A tryptophan on a beta strand was the most distinctive residue of this site, which also took in neighbouring strands, several loops and a helical stretch rich in leucine. The target was a DUF3757 domain-containing protein from Pseudomonas, possibly just one domain of it, and the design was a minibinder of 63 residues.

Target sequence: MNNPWRITGTVALLILLSAPAYAELATIKHGDKWSSDQKESDHDFRCPSNQVLVGRKHSGDENADTNFLCATVFQKETLKTFNETKQNVGTWTYASCPEPKIMTGRGRSGDEEEPYWIYCSEVRDVWGHALVPTWTSDKEGKESDHEAVCEKNQVLAGMRLSGDENGQTFYYCAELY

Starting binder: QDPAFYAQLEVAAADTTPENARKLVALATTKEHLVSAIRVVGRRARGNEGLQEVADEIRRRLQ

Predicted structure:
């Protein structure tokens, strides 16, 4: 624990170190590779430690593969994720991670009539405050044939499956501040 | 640090309409103001074209 009041030079440094919560957009560095193949009807995928979800692709029906793209979050340094939760999402329904969390994984067990789930975590800045996801855009594609990746410096904060393999899947992308 | 900005921030956080968001951004003069504003406006902008326009303006000013 720093001693804030011993000398004049130290006081100036401590004022700089106690600057207000950092006010800048976090940088998102996408991983180089999609995840290994995950069977759509049977997977429980989580990004590697301290990574967040930025994309999903799928081609085929529930017996075909789905793949995920993960990323690291940077703001002054590589940041960490905390307080991961799992929430079930009914088919045909929208799920967003509860504020201030964003997606760190997804899973499914069973056919298209069974619910899927998402993993949600918060990312904390160097001062320990959760970054705030701010919605920027939606991505969409045909469930049976799409590749969706959030734009530069955006992460997945929610998704919605609409129908079977011929329906639309939606992804909600957010910047982190 | 402008008291008027922070008073409007509370209004916009409690009632996030395009009108309240525009008033908020009009009072913003610092990057700290703009980050506070995007946190309020951006988290509610999905499905709301008026809020999306305000959020885009904030992002442009933050660049």
């Amino acid at each position: 624990m720093n001693n804030p009041w011993r000398i004049t030079g130290t006081v100036a440094l401590l004022i700089l170190l106690s600057a207000p919560a950092y006010a800048e957009l976090a940088t998102i560095k996408h991983g180089d590779k999609w995840s290994s193949d995950q069977k759509e009807s049977d997977h429980d995928f989580r990004c590697p430690s301290n990574q967040v979800l930025v994309g999903r692709k799928h081609s085929g029906d529930e017996n075909a593969d789905t793949n995920f793209l993960c990323a690291t979050v940077f703001q002054k340094e590589t940041l960490k994720t905390f307080n991961e939760t799992k929430q079930n999402v009914g088919t045909w329904t929208y799920a967003s991670c509860p504020e201030p969390k964003i997606m760190t994984g997804r899973g499914r067990s069973g056919d298209e009539e069974e619910p899927y789930w998402i993993y949600c975590s918060e990312v904390r800045d160097v001062w320990g405050h959760a970054l705030v996801p701010t919605w920027t855009s939606d991505k969409e594609g045909k469930e049976s044939d799409h590749e969706a990746v959030c734009e530069k410096n955006q992460v997945l904060a929610g998704m919605r499956l609409s129908g079977d393999e011929n329906g639309q899947t939606f992804y909600y992308c957010a910047e982190l501040y | 640090q402008d008291p008027a900005f922070y008073a409007q921030l509370e209004v916009a956080a409690a009632d996030t309409t395009p009108e309240n968001a525009r008033k908020l951004v009009a009072l913003a003069t610092t990057k700290e103001h703009l980050v506070s504003a995007i946190r309020v406006v951006g988290r509610r902008a999905r499905g709301n074209e008026g809020l999306q326009e305000v959020a885009d303006e904030i992002r442009r000013r933050l660049q």

Nothing here was measured: all structures were computed, and each change in binding reflects how a predictive model rated that variant's interface.

Residue numbers above 63 belong to the target, and lower ones belong to the binder unless marked otherwise. In the starting complex, Val35, Ile38 and Arg39 on the binder's third helix gathered around the target's terminal Tyr177, joined by Leu62 from the fourth helix. In the loop between these helices, Gly42 made a backbone-to-backbone hydrogen bond with that tryptophan, Trp135, while Arg43 paired with Glu99 and Arg46 lay against Trp135 and Tyr172. Arg59, on the fourth helix, reached Trp135 and Glu175. Each variant was built on the best design so far, called the reference, and compared with it.

Valine in place of Arg46 was evaluated for its effect on binding, and the prediction was strongly unfavorable. The long arginine side chain had rested against the rings of Trp135 and Tyr172. With valine, the model could not place the binder reliably, so there were no new contacts to read. The starting design may have needed the arginine's reach to settle on this aromatic patch.

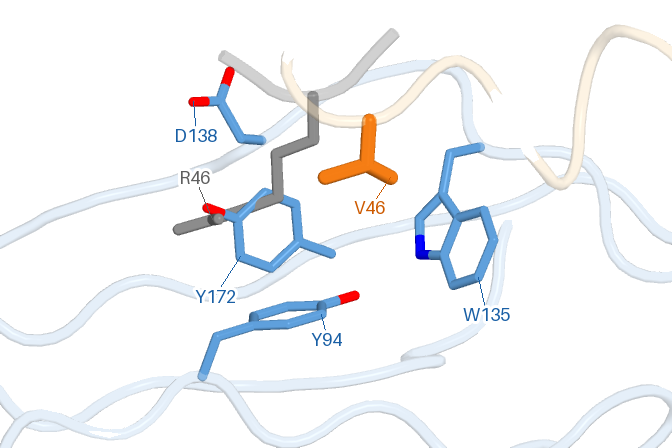
Valine in place of Arg46 near Tyr94, Trp135, Asp138 and Tyr172, with the old side chain gray, the new one orange and target residues blue. Throughout, dashed lines are the polar contacts of just the one model drawn; the text counts only contacts that most of the models share.

For leucine in place of Arg59, predicted binding deteriorated sharply. The arginine had donated a hydrogen bond to the backbone of Trp135 and formed a salt bridge with Glu175. A leucine side chain can do neither, which plausibly explains why no dependable complex emerged.

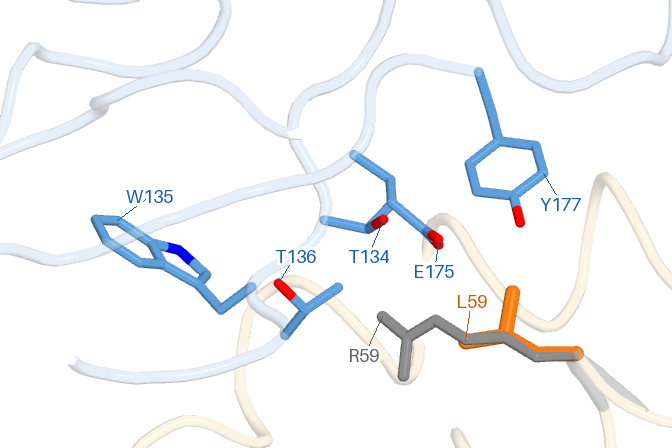
Leucine in place of Arg59, laid onto the earlier design's pose beside Trp135, Thr136 and Glu175.

With asparagine in place of Ile38 and lysine in place of Arg43, affinity was expected to fall steeply. Ile38 had packed against Tyr177, and Arg43 had formed a salt bridge with Glu99. Lysine kept the positive charge, whereas asparagine put a polar amide where hydrocarbon had met the ring. The binder's position became uncertain, and the two effects could not be separated.

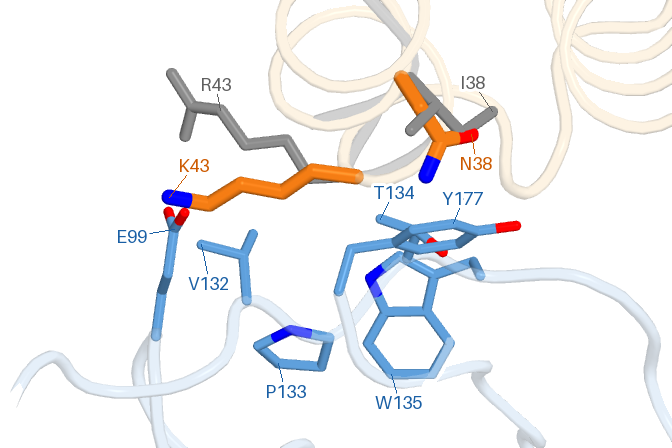
Asparagine in place of Ile38 and lysine in place of Arg43, laid onto the earlier design's pose with Glu99 and Tyr177.

By the model's reckoning, aspartate in place of Arg59 made a far weaker binder than the reference. No convincing arrangement was found. Besides giving up the arginine's hydrogen bond and salt bridge, the replacement brought a negative charge near Glu175, where repulsion would be expected.

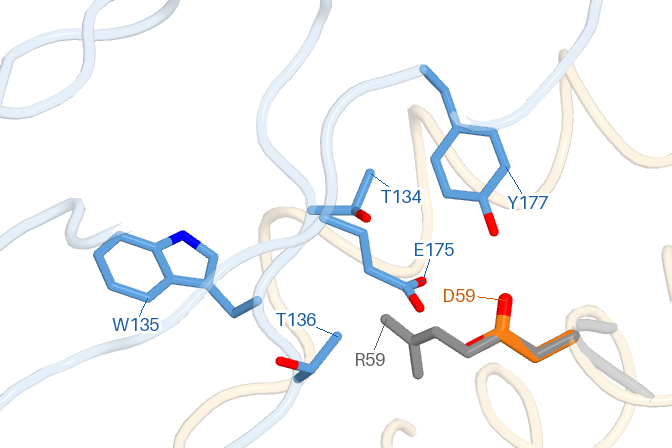
Aspartate in place of Arg59, laid onto the earlier design's pose near Trp135 and Glu175.

Our model estimated that threonine in place of Ile38, together with glutamine in place of Arg59, greatly diminished binding. Threonine is branched like isoleucine but offers Tyr177 less nonpolar surface, and glutamine can donate hydrogen bonds but has no charge to pair with Glu175. Either loss could have left the complex unresolved.

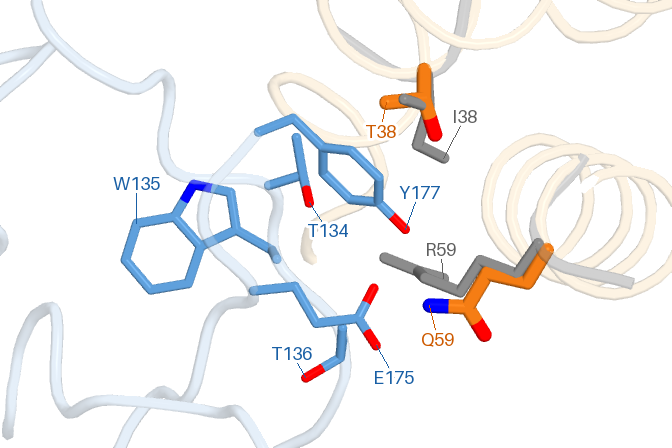
Threonine in place of Ile38 and glutamine in place of Arg59, laid onto the earlier design's pose with Trp135, Glu175 and Tyr177.

Serine in place of Ile38 was assessed alone, and the predicted effect was very unfavorable. The model no longer settled on a binding arrangement. This variant isolated position 38, and suggested that a small polar side chain could not supply the hydrophobic cover that isoleucine had given Tyr177.

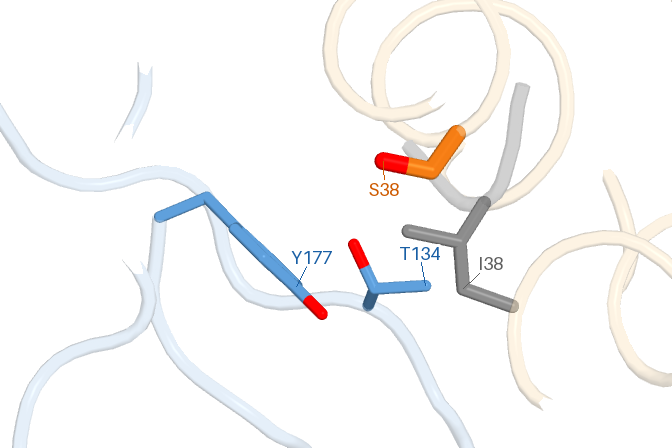
Serine in place of Ile38, with the target's Thr134 and Tyr177.

For tyrosine in place of Ala45 combined with glutamine in place of Arg59, modelled binding dropped far below the reference. Ala45, in the binder's loop, had only grazed Trp135. A tyrosine ring might have crowded that spot, but the salt bridge to Glu175 was forfeited too, and without a trustworthy structure neither replacement could be singled out.

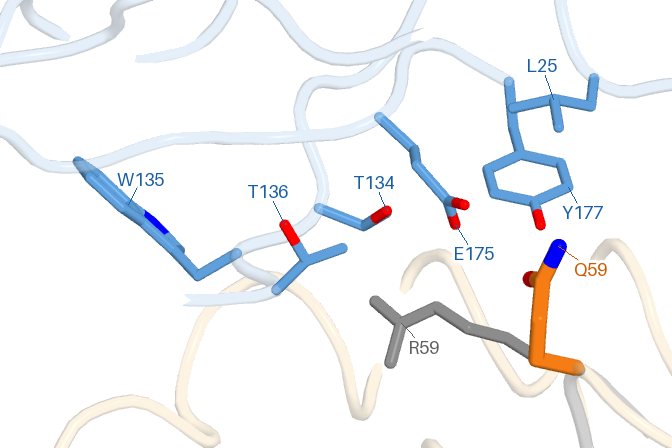
Glutamine in place of Arg59, laid onto the earlier design's pose near Trp135, Thr136 and Glu175.

Given valine in place of Arg39, affinity was predicted to stay about where it was. The arginine had packed against Val132 and Tyr177 and hydrogen-bonded to the backbone of Tyr177. Valine lost the bond but kept the packing and added the target's Pro20, while the binder shifted and Ala45 came to rest on Trp135. The new packing may have offset the loss. The replacement was not kept.

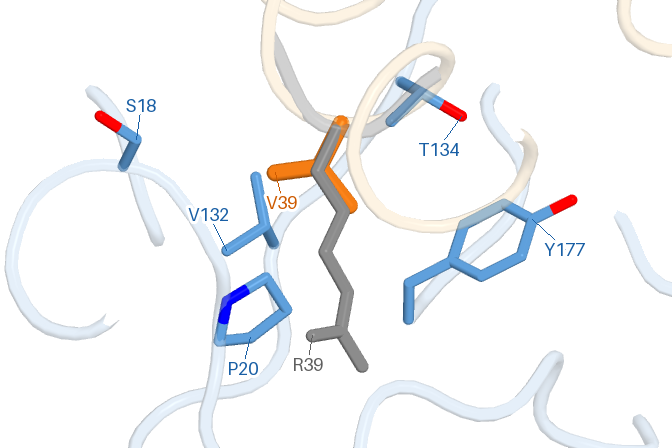
Valine in place of Arg39 near the target's Pro20, Val132 and Tyr177, with the old binder laid onto the new pose.

The model judged the variant with phenylalanine in place of Ile38 a much weaker binder. It could not be positioned with confidence, although phenylalanine is amply hydrophobic. Taken with the serine result, this implied that the space beside Tyr177 called for a particular size and shape as well as a nonpolar surface.

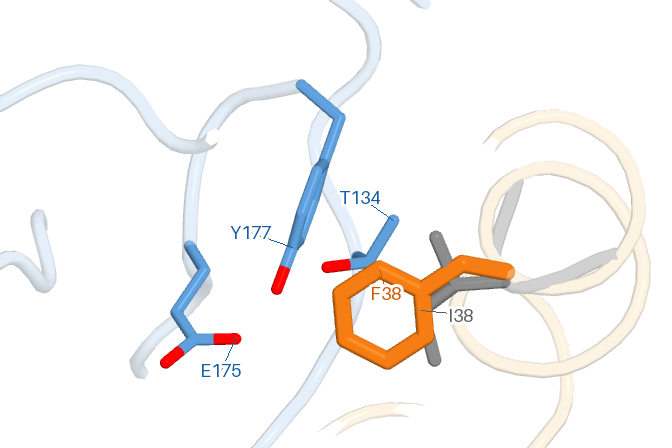
Phenylalanine in place of Ala45's helical neighbour Ile38, laid onto the earlier design's pose with Thr134, Glu175 and Tyr177.

Our model estimated that serine in place of Ala45 left binding essentially unchanged. Serine brushed Trp135 as lightly as alanine had, so the added hydroxyl apparently fitted without contributing much. The starting design remained the reference.

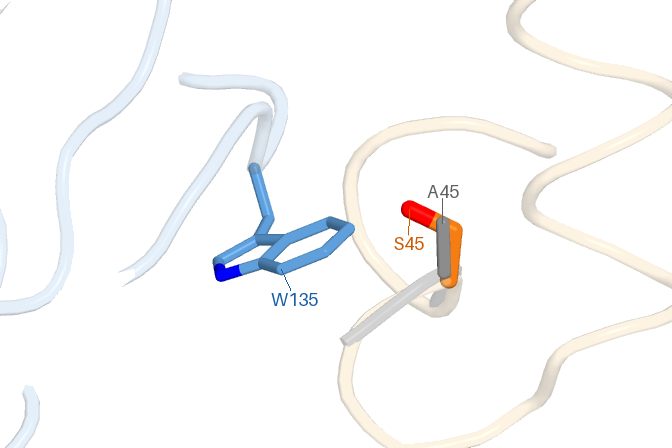
Serine in place of Ala45, beside Trp135.

Isoleucine in place of Arg43 and arginine in place of Asp56 were evaluated together, and the prediction was favorable. Position 43 gave up its salt bridge but still packed against Glu99, and now also met Val132, Pro133 and the target's Leu16, nonpolar partners suited to isoleucine. On the fourth helix, Asp56 had made no lasting contact, whereas arginine just reached Trp135. Elsewhere, the binder's Leu9 and Glu10 settled against the target's Leu17, and Arg39 hydrogen-bonded to the backbone of the target's Ile15. Credit could not be divided between the replacements, and both were carried into the new reference.

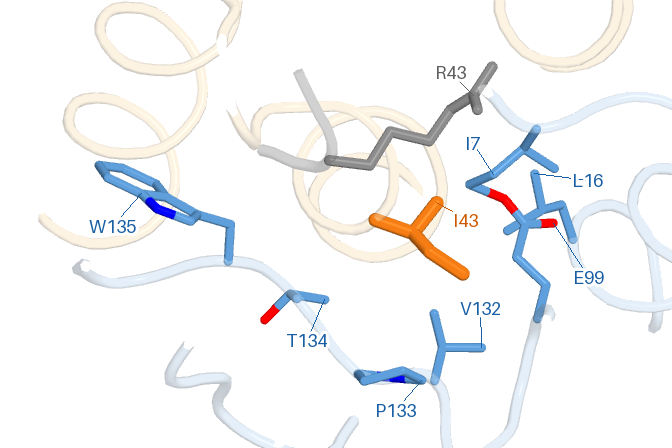
Isoleucine in place of Arg43, among the target's Leu16, Glu99, Val132 and Pro133.

When valine in place of Arg46 was tried on this new reference, predicted binding improved. Here the arginine had packed against Tyr94, Trp135, Asp138 and Tyr172, with a hydrogen bond to Tyr94 and a salt bridge to Asp138. Valine retained only the packing on Trp135 and Tyr172, but Arg56 now lay properly against Trp135. Perhaps Arg56 supplied cover for the tryptophan that the starting design could not, making the long side chain at 46 dispensable. The same replacement had thus given opposite predictions in two backgrounds, and this time it was kept.

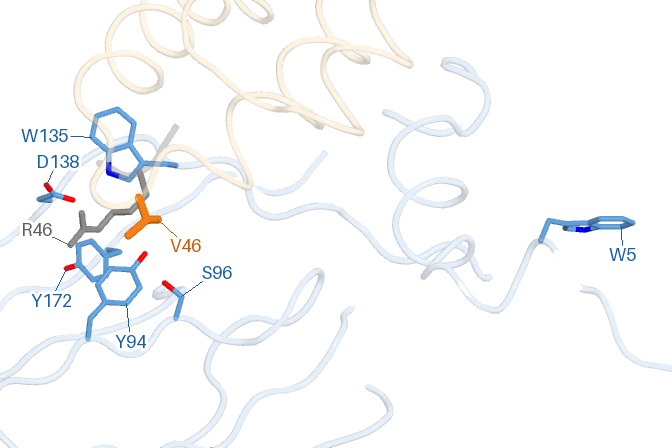
Valine in place of Arg46, with Tyr94, Trp135, Asp138 and Tyr172.

With lysine in place of Gly42, affinity was expected to decrease drastically. The glycine had been hydrogen-bonded to Trp135 backbone to backbone, which requires the chains to approach closely. Lysine has the same backbone groups, so the failure to find a credible complex probably arose from its bulk or from a change in the loop's shape.

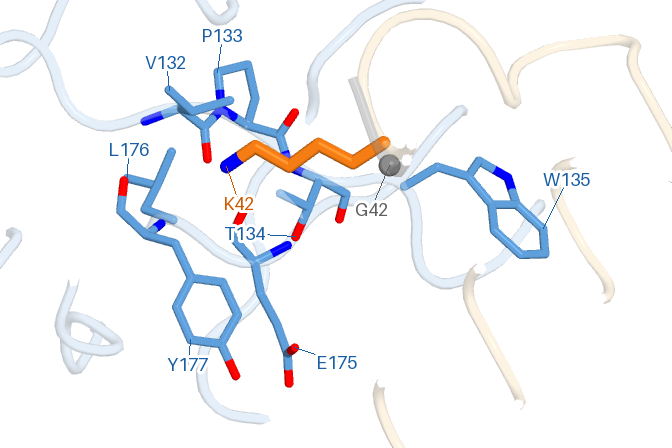
Lysine in place of Gly42, laid onto the earlier design's pose near Pro133, Thr134 and Trp135.

By the model's reckoning, leucine in place of Ala13 with isoleucine in place of Leu62 gave a weaker binder than the reference. On the binder's first helix, Ala13 had lightly touched the target's Leu13 and Leu17, and the larger leucine only skimmed the target's Ile7, Leu13 and Leu16. At position 62, packing on Tyr177 dwindled to a glancing contact. That loosening could explain the decline, though neither replacement was tested alone.

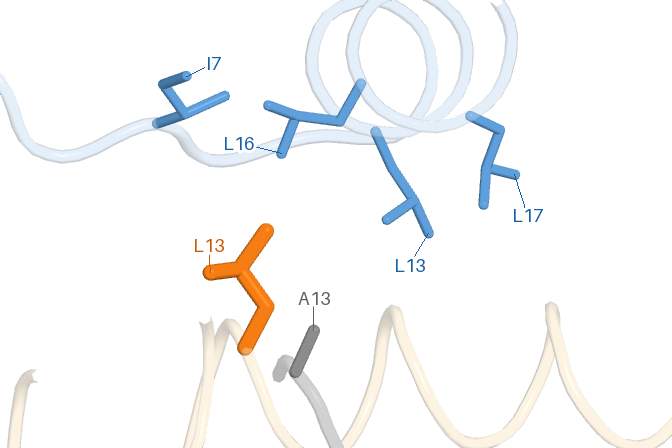
Leucine in place of the binder's Ala13, facing the target's Ile7, Leu13, Leu16 and Leu17.

Our model estimated that serine in place of Ile43 made little difference to binding. Isoleucine's packing on Glu99, Val132 and Pro133 gave way to faint contacts with these and Thr134. The salt bridge that Arg44 made with Glu99 in the reference also disappeared, as did the packing of Leu62 on Tyr177. The contacts did not explain this tolerance, but it cautioned against crediting the earlier gain to isoleucine's packing alone. Ile43 stayed.

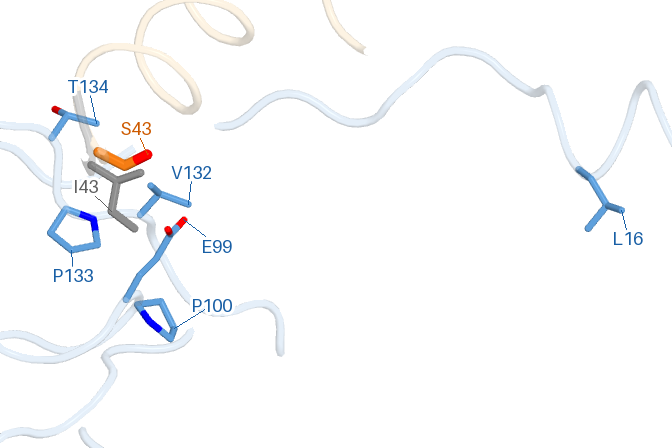
Serine in place of Ile43, near Glu99, Val132, Pro133 and Thr134.

Leucine in place of Ala45 was examined next, and the computed verdict was strongly unfavorable. In this reference the alanine sat snugly on Trp135, and with leucine the binder had no well-defined position. Since serine had been tolerated and the variant containing tyrosine had not, limited room was the likeliest explanation.

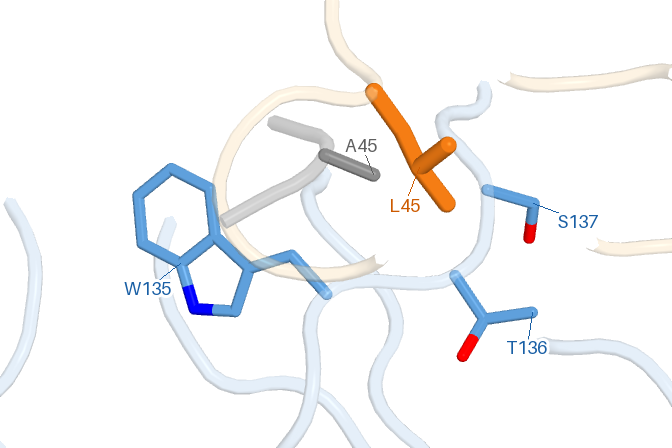
Leucine in place of Ala45, with Trp135, Thr136 and Ser137.

For phenylalanine in place of Leu9 together with tyrosine in place of Arg59, predicted binding deteriorated severely. Leu9 had packed against the target's Leu17, while Arg59 had lain on Thr136 and paired with Glu175. No reliable complex was obtained. Losing the positive charge fitted the other results at position 59, although the phenylalanine may have contributed.

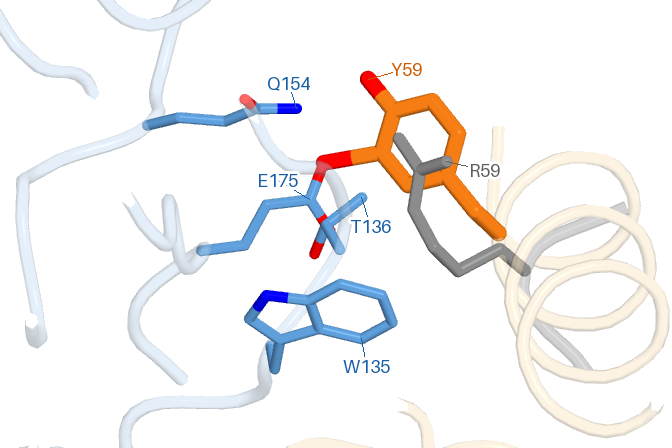
Tyrosine in place of Arg59, near Trp135, Thr136, Gln154 and Glu175.

With isoleucine in place of Val41, affinity was predicted to increase. Neither residue, on the third helix, made sustained contact with the target. The binder shifted, and Ile43 lost its packing on Glu99 and Val132, so the contacts offered no explanation for the gain. An indirect effect on the neighbouring loop was possible. This variant became the reference.

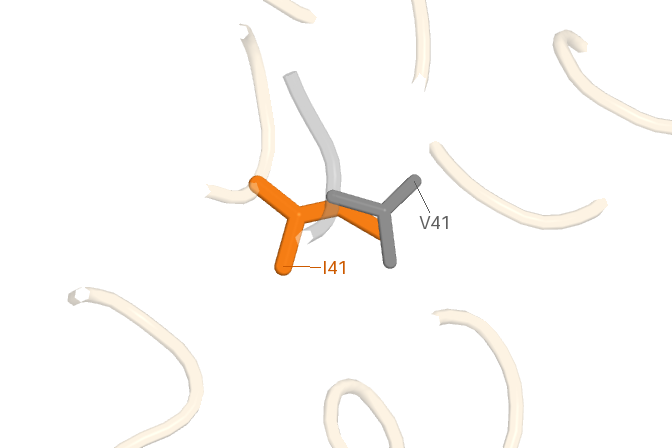
Isoleucine in place of Val41, with no target residue close enough to be drawn.

That design was the best overall. It carried isoleucine at 41 and 43, valine at 46 and arginine at 56, and its predicted binding was far better than that of the start, with a confidently modelled interface.

Final binder: QDPAFYAQLEVAAADTTPENARKLVALATTKEHLVSAIRVIGIRAVGNEGLQEVAREIRRRLQ

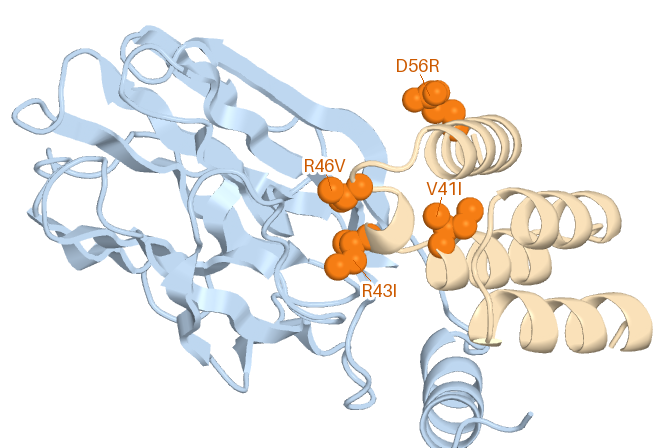
The whole final complex, with the target pale blue, the binder pale orange and side chains that differ from the start shown as orange spheres.

The predictions favored a binder that held both Trp135 and Tyr177. At Trp135, they favored glycine at 42 for the backbone hydrogen bond and a small residue at 45, with Val46, Gln52 and Arg56 packed around the tryptophan. Valine at 46, which also met Tyr94 and Tyr172, was preferred only once Ile43 and Arg56 were present. At Tyr177, they favored a medium-sized aliphatic side chain at 38, where isoleucine was best, flanked by Val35 and by either arginine or valine at 39. Arginine at 59, paired with Glu175, was preferred over every alternative tried.

Position 43 was more forgiving, and in the final model Glu99 paired with Arg44 instead. Isoleucine at 41 was favored without touching the target, while Ala13 against the target's Leu13 and a hydrogen bond from Ser36 to the backbone of the target's Ala19 completed the interface. The changes to avoid, by these predictions, were bulk at 42 or 45, a polar or aromatic side chain at 38, and loss of the positive charge at 59.